Designing a minibinder for an FMN-binding protein

A surface that mixes greasy side chains with charged ones poses a chemical problem: a binder has to cover the nonpolar atoms without cutting the polar groups off from water or other partners. The site considered here, on a pyridoxamine 5'-phosphate oxidase-related FMN-binding protein from Herpetosiphonaceae, is such a surface. All structures and binding outcomes described below are computed rather than measured.

Target sequence: MMRILAPAEALALLDELSVLRIAGFDQARSASYAVPLAFVRRDQCLLIAIRATGRLAQLLQQQPQGWCIEADQINPDWTFRSVVAQASAQPLADPHIALVALAERYGRNWPQWRPNAPIQAFSLELAAIQGRHKS

Starting binder, 69 residues: EREYTMEEVENYPGARLAEAIVENEKGEIIETYLALVGDKVYQYDDEAKVFKVIKDPLKAMLIRAFLLQ

Modelled complex:
Amino acid sequence: MMRILAPAEALALLDELSVLRIAGFDQARSASYAVPLAFVRRDQCLLIAIRATGRLAQLLQQQPQGWCIEADQINPDWTFRSVVAQASAQPLADPHIALVALAERYGRNWPQWRPNAPIQAFSLELAAIQGRHKS
Amino acid sequence: EREYTMEEVENYPGARLAEAIVENEKGEIIETYLALVGDKVYQYDDEAKVFKVIKDPLKAMLIRAFLLQ
Repeated sequence: MMRILAPAEALALLDELSVLRIAGFDQARSASYAVPLAFVRRDQCLLIAIRATGRLAQLLQQQPQGWCIEADQINPDWTFRSVVAQASAQPLADPHIALVALAERYGRNWPQWRPNAPIQAFSLELAAIQGRHKS
Repeated sequence: EREYTMEEVENYPGARLAEAIVENEKGEIIETYLALVGDKVYQYDDEAKVFKVIKDPLKAMLIRAFLLQ
């Protein structure tokens, strides 16, 4: 049975899913870009902290709009839950906010960067959220 | 499971390599290396001088995310 989740239910589902994919179009390379991403939900936003010198950080700064996130959990009996949403990036002035949140959510499963590593944090504002549950 | 030396990872096309701080099984905070080689992720074992595959699915998924950004 396939069910469409209410928007609030889809948002809450993100708290139960460990890793998402963020996808968008890399205008400079004229190619699709997608990577897995750790996150923490705060209301209708996702907090992230990523390597400042990496491609994702560059793209989020240059192209803050037009992103899609997806997360799912597929069980051995082929039941599943999934969420997709549109996302737009807003830089966070203080990366510490996101670093603390990520450490709290993931604990020892999340590796830490070396001291003084160049880190950039963003808030991803979600829109048009769609959730599905196949039972 | 395939184990790689540091030189093999450094020369593997498309591999990702990064220094990281992790908590070991004893709860100690240690510096180490993490690598993505092919479709799997690895942590460097300094005593064995090789990268060993990370088998725990959640940890592997998060380390893959850490390396691909």

At the start, the binder's second helix supplies most of the nonpolar contact. Its Leu62 lies against target Val19, Tyr106, Asn109 and Trp110, its Ala65 against target Pro36 and Leu37, and its Phe66 along the target loop from Trp110 to Trp113. On the binder's first strand, Ile21 makes a backbone-to-backbone hydrogen bond with target Gln112, while Glu19 and Glu23 form salt bridges with target Arg114 and Arg108, respectively.

Every swap is in the binder. Each trial is made from, and compared with, the running best, which is initially the starting design.

Trial 1. What does Ala65→Trp do in the second helix?

Prediction: It gives a far poorer predicted binder. Alanine fits against target Pro36 and Leu37, whereas the tryptophan variant has no reliable bound arrangement. The rigid double ring is probably too large for the space.

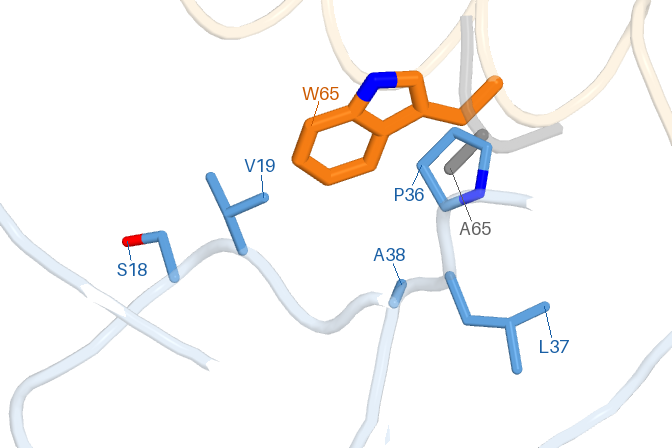
Ala65→Trp near target Val19, Pro36 and Leu37, with the old side chain gray, the new one orange and target residues blue. Each close-up shows one of several predicted models, with close polar atoms joined by dashes; the discussion ignores those that don't recur across predictions.

Trial 2. How do Arg64→Met and Ala65→Thr fare together?

Prediction: The pair scores about level with the running best and is not kept. Position 64 has no lasting target contact either way, and threonine meets target Pro36 and Leu37 as alanine does, suggesting room for a small branched side chain. Binder Gln69 gains a backbone hydrogen bond with target Arg55, without evident benefit.

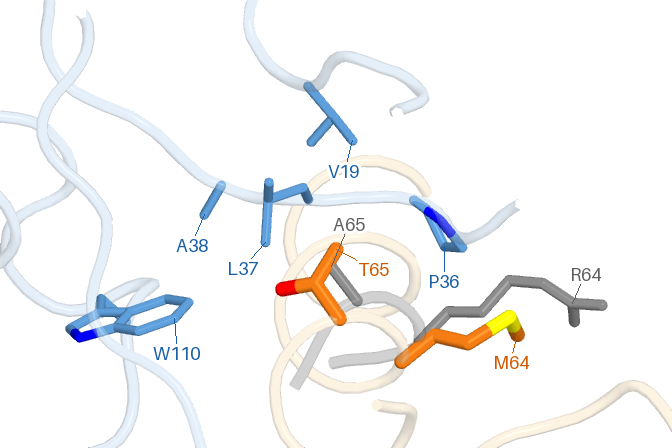
Ala65→Thr and Arg64→Met with target Pro36, Leu37 and Trp110.

Trial 3. What follows from Glu31→Phe and Val37→Ile in the second strand, plus Phe66→Lys?

Prediction: The variant scores far below the running best. It cannot be placed confidently on the target. Neither strand position has a steady contact beforehand, so suspicion falls on putting a charge where Phe66 covers target Trp110 through Trp113.

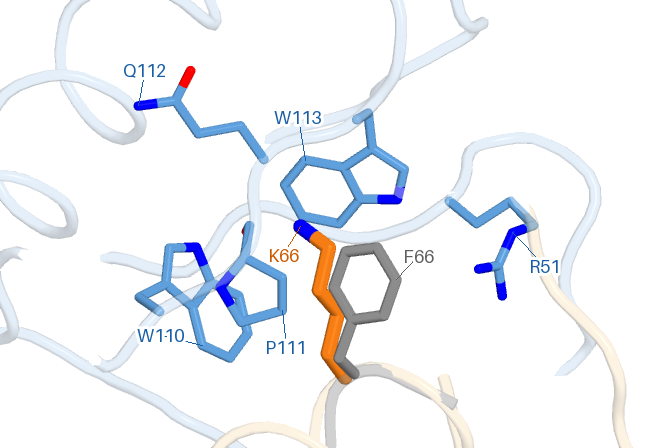
Phe66→Lys laid onto the earlier design's pose, beside target Arg51, Trp110 and Trp113.

Trial 4. What about Arg64→Lys, Phe66→Leu and Leu68→Gln, all in the second helix?

Prediction: This is a much poorer predicted binder, with no dependable pose. Leucine offers the target loop less surface than phenylalanine, and glutamine puts a polar group where Leu68 meets target Pro36. Either could matter more than the conservative swap at 64.

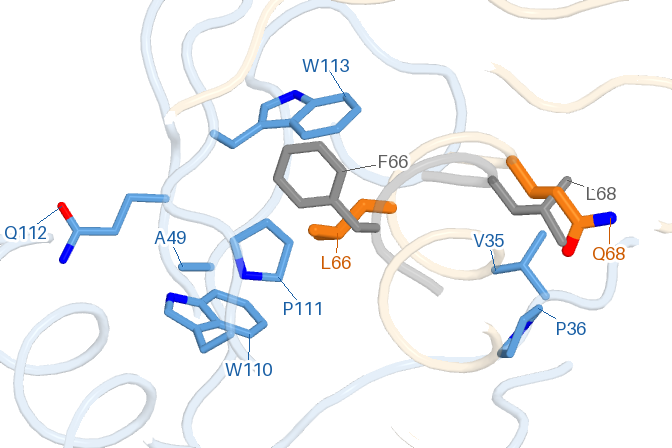
Phe66→Leu and Leu68→Gln with target Pro36, Trp110 and Trp113.

Trial 5. Where do Glu19→His, Ala20→Met and Leu62→Gly leave the design?

Prediction: They leave it far below the running best, with its placement uncertain. Histidine gives up the charge that pairs with target Arg114, and methionine adds bulk where alanine grazes target Pro111 and Gln112. Glycine removes the side chain lying on target Tyr106 and Trp110 and may also loosen the helix.

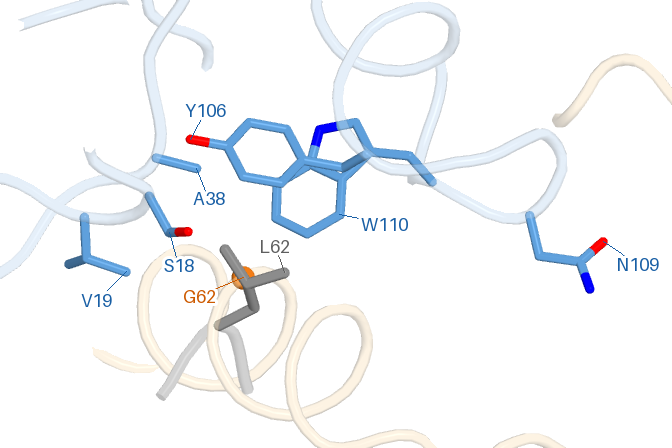
Leu62→Gly with target Val19, Tyr106, Asn109 and Trp110.

Trial 6. What is the effect of Ile29→Lys in the second strand?

Prediction: The result is a better predicted binder and becomes the running best. Isoleucine has no steady contact here, but lysine donates a hydrogen bond to target Gln112. Its long reach and polar tip plausibly explain the gain.

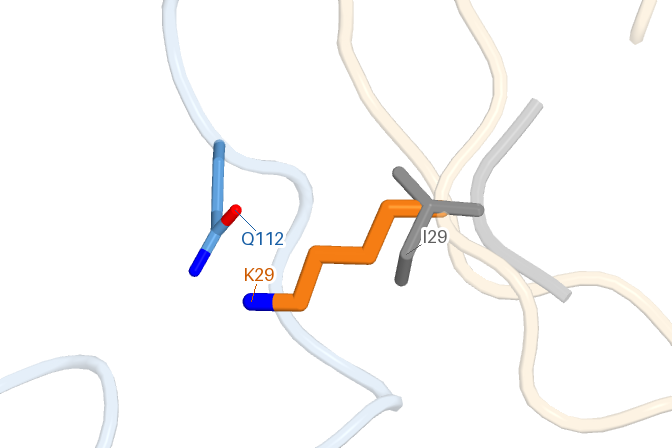
Ile29→Lys beside target Gln112.

Trial 7. With Lys29 in place, what does Phe66→Leu do alone?

Prediction: It scores below the running best. Phenylalanine spans target Trp110, Pro111 and Trp113, while leucine reaches only Trp113. Greasiness alone seems insufficient, probably because a flat aromatic face lies so well against proline and tryptophan rings.

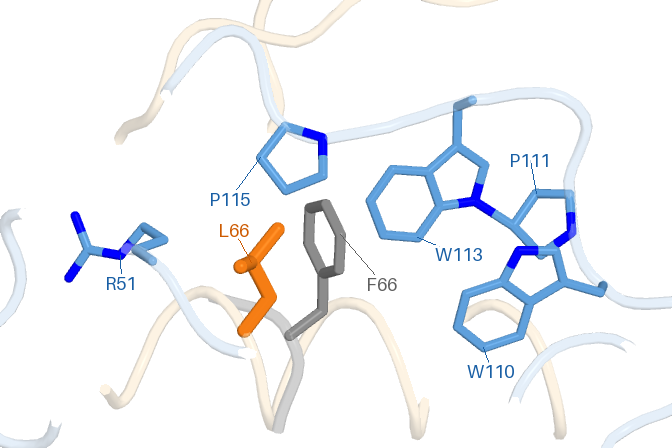
Phe66→Leu with target Trp110, Pro111 and Trp113.

Trial 8. How does the design respond to Leu62→Arg, Leu67→Arg and Gln69→Met?

Prediction: Predicted binding is far poorer, and no trustworthy pose emerges. Arg62 would bring charge into the largely nonpolar patch around target Tyr106 and Trp110, and Arg67 could repel target Arg51, which leucine only brushes. Methionine also replaces the glutamine resting on target Leu37 and Ile50. The effects cannot be separated.

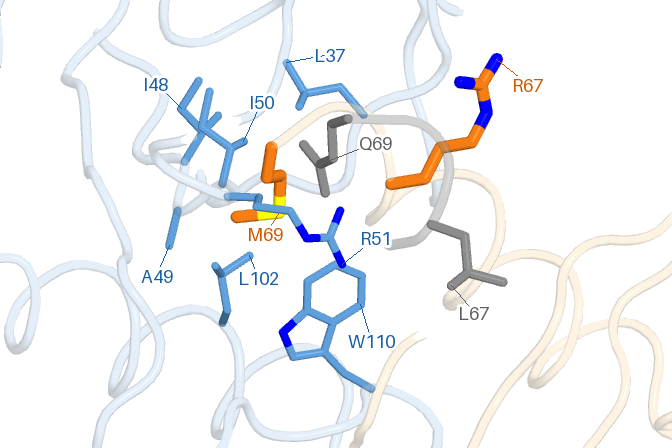
Gln69→Met and Leu67→Arg laid onto the earlier design's pose, near target Leu37, Ile50 and Arg51.

Trial 9. What happens with Ile21→Pro and Glu23→Asp in the first strand?

Prediction: The design falls far below the running best and lacks a convincing pose. Proline has no backbone NH and distorts strands, so it likely disrupts the pairing of Ile21 with target Gln112. The shorter aspartate may also fail to reach target Arg108.

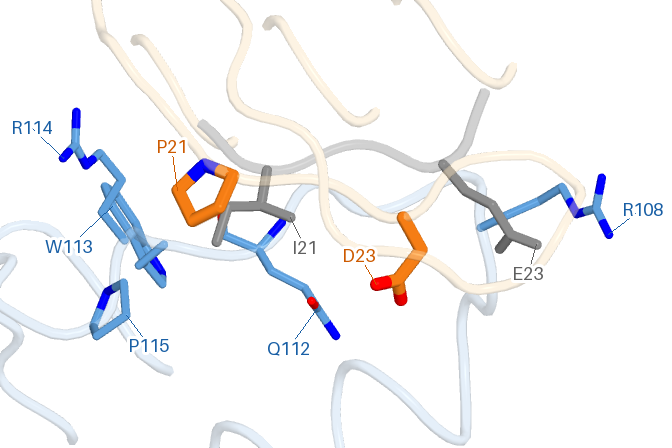
Ile21→Pro and Glu23→Asp laid onto the earlier design's pose, near target Arg108, Gln112 and Arg114.

Trial 10. How do Glu19→Asp, Leu62→Tyr and Leu67→Glu compare with the running best?

Prediction: Together they score far below it, leaving the bound arrangement unresolved. Shortening Glu19 may strain its salt bridge with target Arg114, and tyrosine may crowd leucine's place beside target Tyr106 and Trp110. Any attraction between Glu67 and target Arg51 does not compensate.

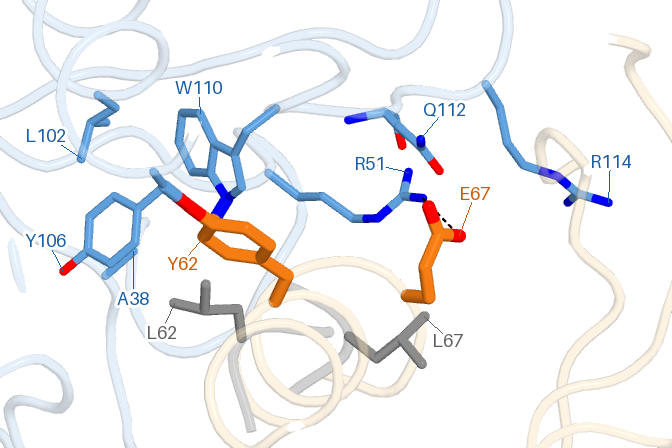
Leu62→Tyr and Leu67→Glu with target Arg51, Tyr106 and Trp110.

Trial 11. What comes of Glu23→Trp, Phe66→Trp and Leu67→Glu?

Prediction: A far poorer predicted binder results, again without a reliable pose. Position 23 loses its negative charge beside target Arg108, while position 67 gains one near target Arg51. Tryptophan keeps position 66 aromatic but may be too bulky against the target loop, though this trial does not isolate it.

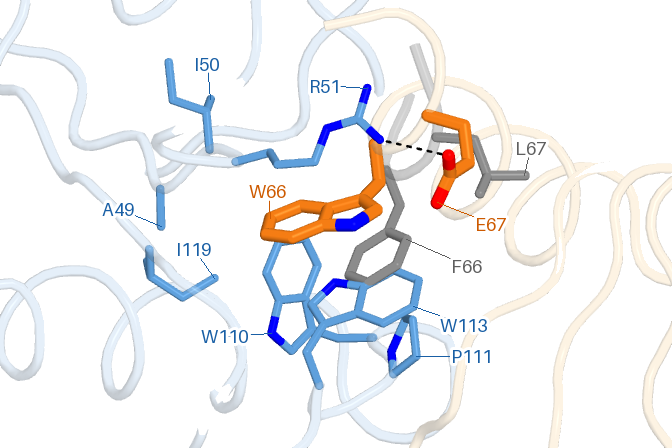
Phe66→Trp and Leu67→Glu with target Arg51, Trp110 and Trp113.

Trial 12. What do Glu23→Gln, Leu62→Phe and Leu67→Phe produce?

Prediction: They produce a poorer predicted binder. Gln23 still meets target Arg108, and Phe67 only skims target Arg51. Phe62 picks up target Leu37 and Ala38 but leaves Asn109. Despite other new contacts, binder Phe66 loses target Trp110 and Pro111, binder Leu68 loses target Pro36, and binder Arg16 nears the like-charged target Arg51. The larger ring at 62 may be shifting the helix.

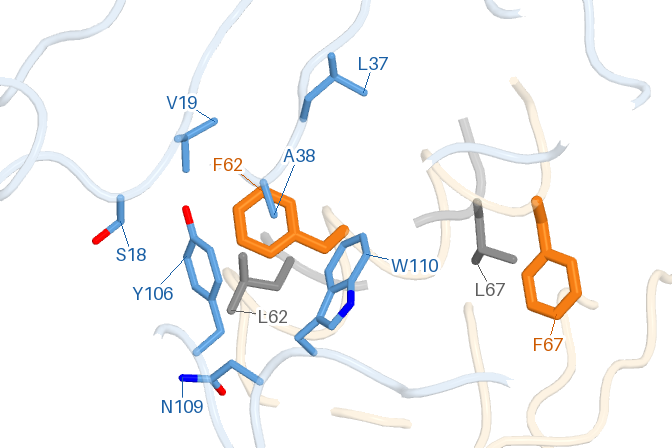
Leu62→Phe and Leu67→Phe with target Leu37, Ala38, Tyr106 and Trp110.

Trial 13. How does Phe66→Val fare alone?

Prediction: It scores far below the running best. The ring covering target Trp110, Pro111 and Trp113 is gone, and so is any dependable pose. Valine is shorter than leucine and less suited to a helix, which may explain why it costs more.

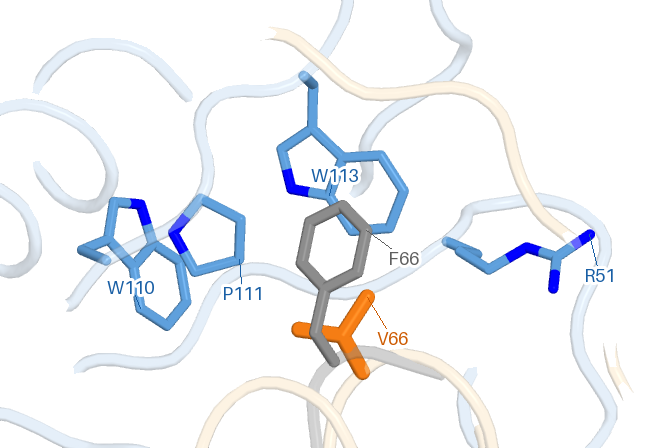
Phe66→Val with target Trp110, Pro111 and Trp113.

Trial 14. What does Glu31→Tyr do in the second strand?

Prediction: Predicted binding is essentially unchanged, so Glu31 stays. In the running best, this glutamate forms a salt bridge with target Arg114. Tyrosine instead rests on target Pro115, and binder Arg16 comes close to target Arg51. Gains and losses appear to cancel.

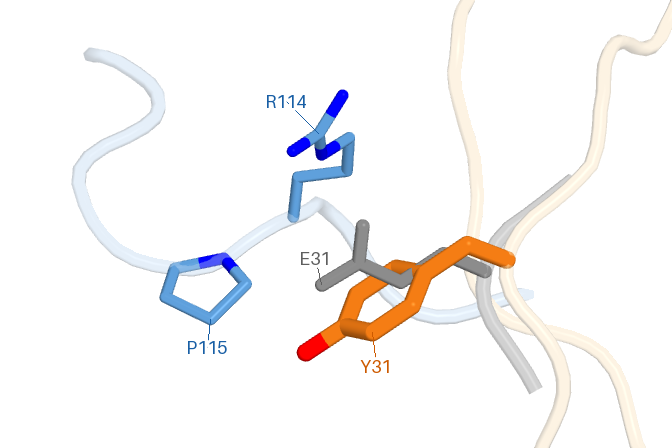
Glu31→Tyr beside target Arg114 and Pro115.

Trial 15. What is the result of Glu31→Gln, Leu58→Ile and Phe66→Ile?

Prediction: The variant is a far poorer predicted binder and cannot be reliably positioned. Glutamine cannot keep the salt bridge to target Arg114, while Leu58 has only glancing contact with target Ser18 and Asn109 to lose. Given the single swaps at 66, removing that ring is the likeliest cause.

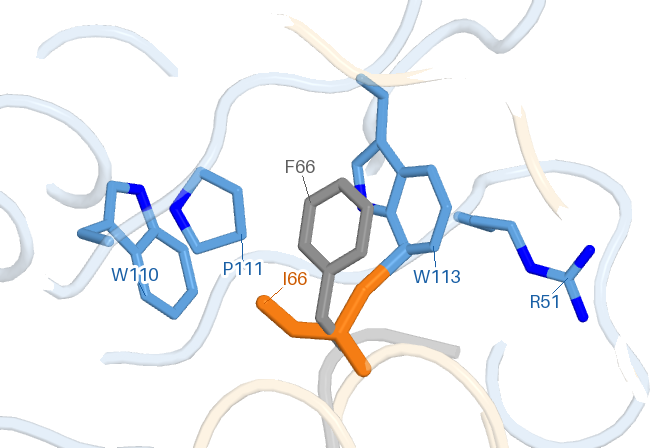
Phe66→Ile with target Trp110, Pro111 and Trp113.

Trial 16. What happens with Met61→Ala and Ile63→Val in the second helix?

Prediction: The pair scores above the running best, and both swaps are carried forward. Methionine lies against target Val19, which alanine hardly reaches, while valine keeps isoleucine's contact with target Pro111. These contacts do not explain the gain, and neither swap can be credited alone.

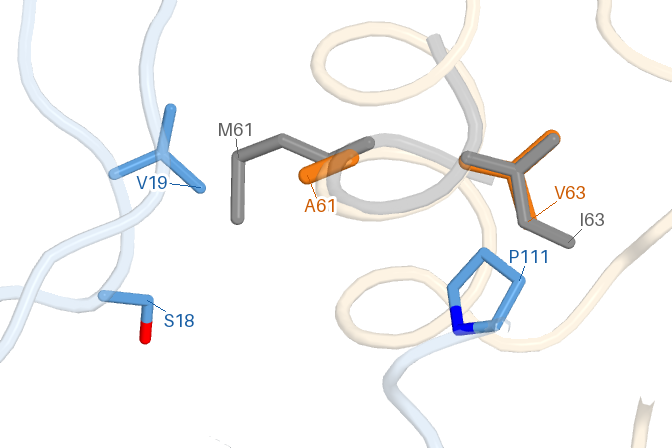
Ile63→Val and Met61→Ala with target Ser18, Val19 and Pro111.

Trial 17. How about Val22→Phe in the first strand with Lys59→Asn in the second helix?

Prediction: This combination scores far below the running best. Before and after, position 22 only grazes target Pro111, and position 59 target Asn109. Elsewhere, binder Leu62 loses target Val19, binder Val63 loses target Pro111, and binder Phe66 loses a backbone hydrogen bond to target Arg51. The added ring may displace its neighbours.

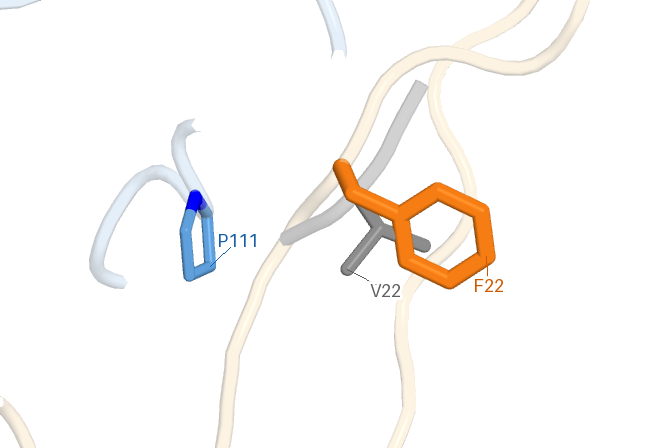
Val22→Phe beside target Pro111.

Trial 18. What follows from Arg16→Tyr in the first strand with Leu58→Glu and Ala65→Ile in the second helix?

Prediction: The design is a far better predicted binder and becomes the running best. Ile65 keeps target Pro36 and Leu37 and extends to Val19, Ala38 and Trp110. Position 16 still has no steady contact, and Glu58 touches target Asn109 less than leucine does. Binder Lys59 now leans on that asparagine, and binder Gln69 hydrogen-bonds to the backbone of target Ala38 and Ala49, although binder Leu62 and Val63 lose target Val19 and Pro111, respectively. Isoleucine plausibly fills a hollow that alanine and threonine underfill and tryptophan overfills, but its contribution is not isolated.

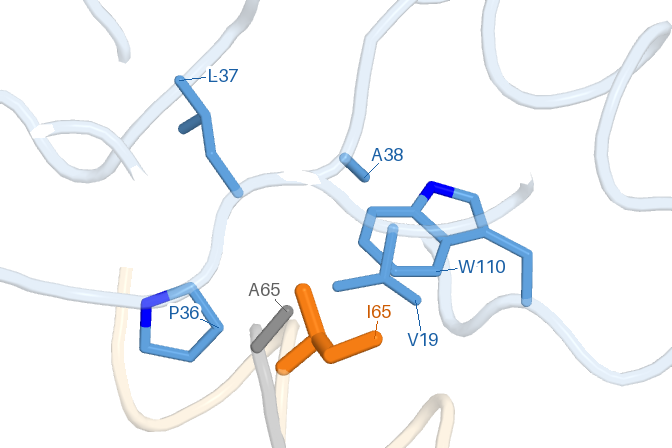
Ala65→Ile with target Val19, Pro36, Leu37, Ala38 and Trp110.

Trial 19. What does Ile21→Val do in the first strand?

Prediction: It scores about the same as the running best and is not kept. Valine preserves the backbone hydrogen bond with target Gln112 and the packing against target Gln112 and Arg114, so isoleucine's extra carbon seems to matter little.

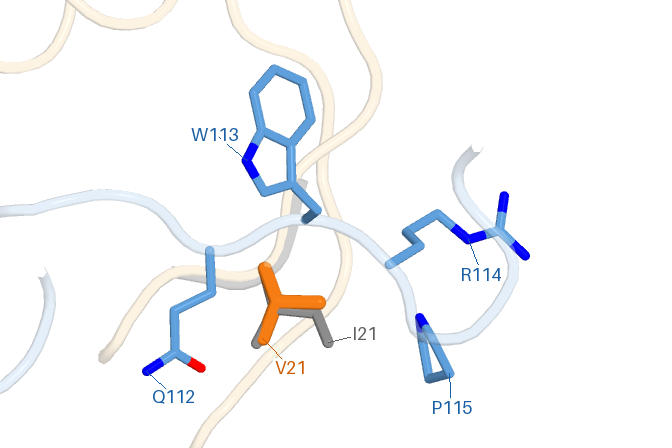
Ile21→Val with target Gln112 and Arg114.

The overall best is the design from trial 18, carrying Arg16→Tyr, Ile29→Lys, Leu58→Glu, Met61→Ala, Ile63→Val and Ala65→Ile. It is a far better predicted binder than the start, with a confidently modelled interface.

Final sequence: EREYTMEEVENYPGAYLAEAIVENEKGEKIETYLALVGDKVYQYDDEAKVFKVIKDPEKAALVRIFLLQ

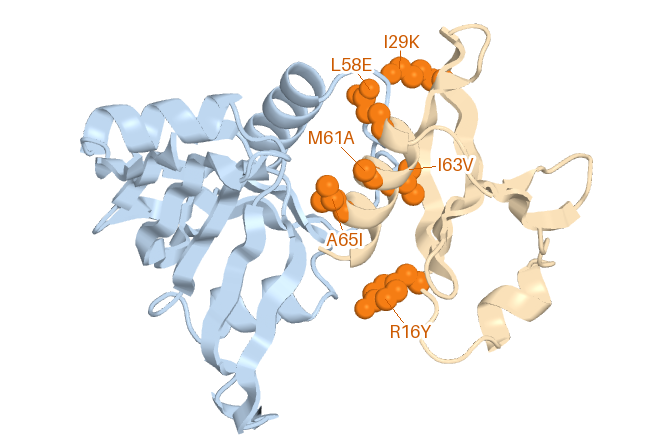
The whole final complex, with the target pale blue, the binder pale orange and side chains that differ from the start as orange spheres.

For this target, the predictions favor a helix with closely sized nonpolar side chains at binder positions 62, 65 and 66. The clearest preference is for phenylalanine at 66, against target Trp110 through Trp113. A medium, branched side chain such as isoleucine appears to suit 65, over target Pro36 through Ala38, and leucine appears to suit 62, beside target Tyr106 and Trp110, though both conclusions rest on combined swaps. Binder Leu68 and Gln69 extend this face, the latter bonding to target backbone.

Along the binder's strands, the predictions favor isoleucine or valine at 21, paired with target Gln112, and are consistent with keeping glutamates at 19 and 23 opposite target Arg114 and Arg108. Lysine at 29 helps when introduced, although its hydrogen bond is not among the final contacts. The predictions argue against tryptophan at 65 and smaller aliphatic residues at 66, and, less directly, against lysine or tryptophan at 66, proline at 21, a bulky ring at 22, and glycine, arginine or aromatic residues at 62.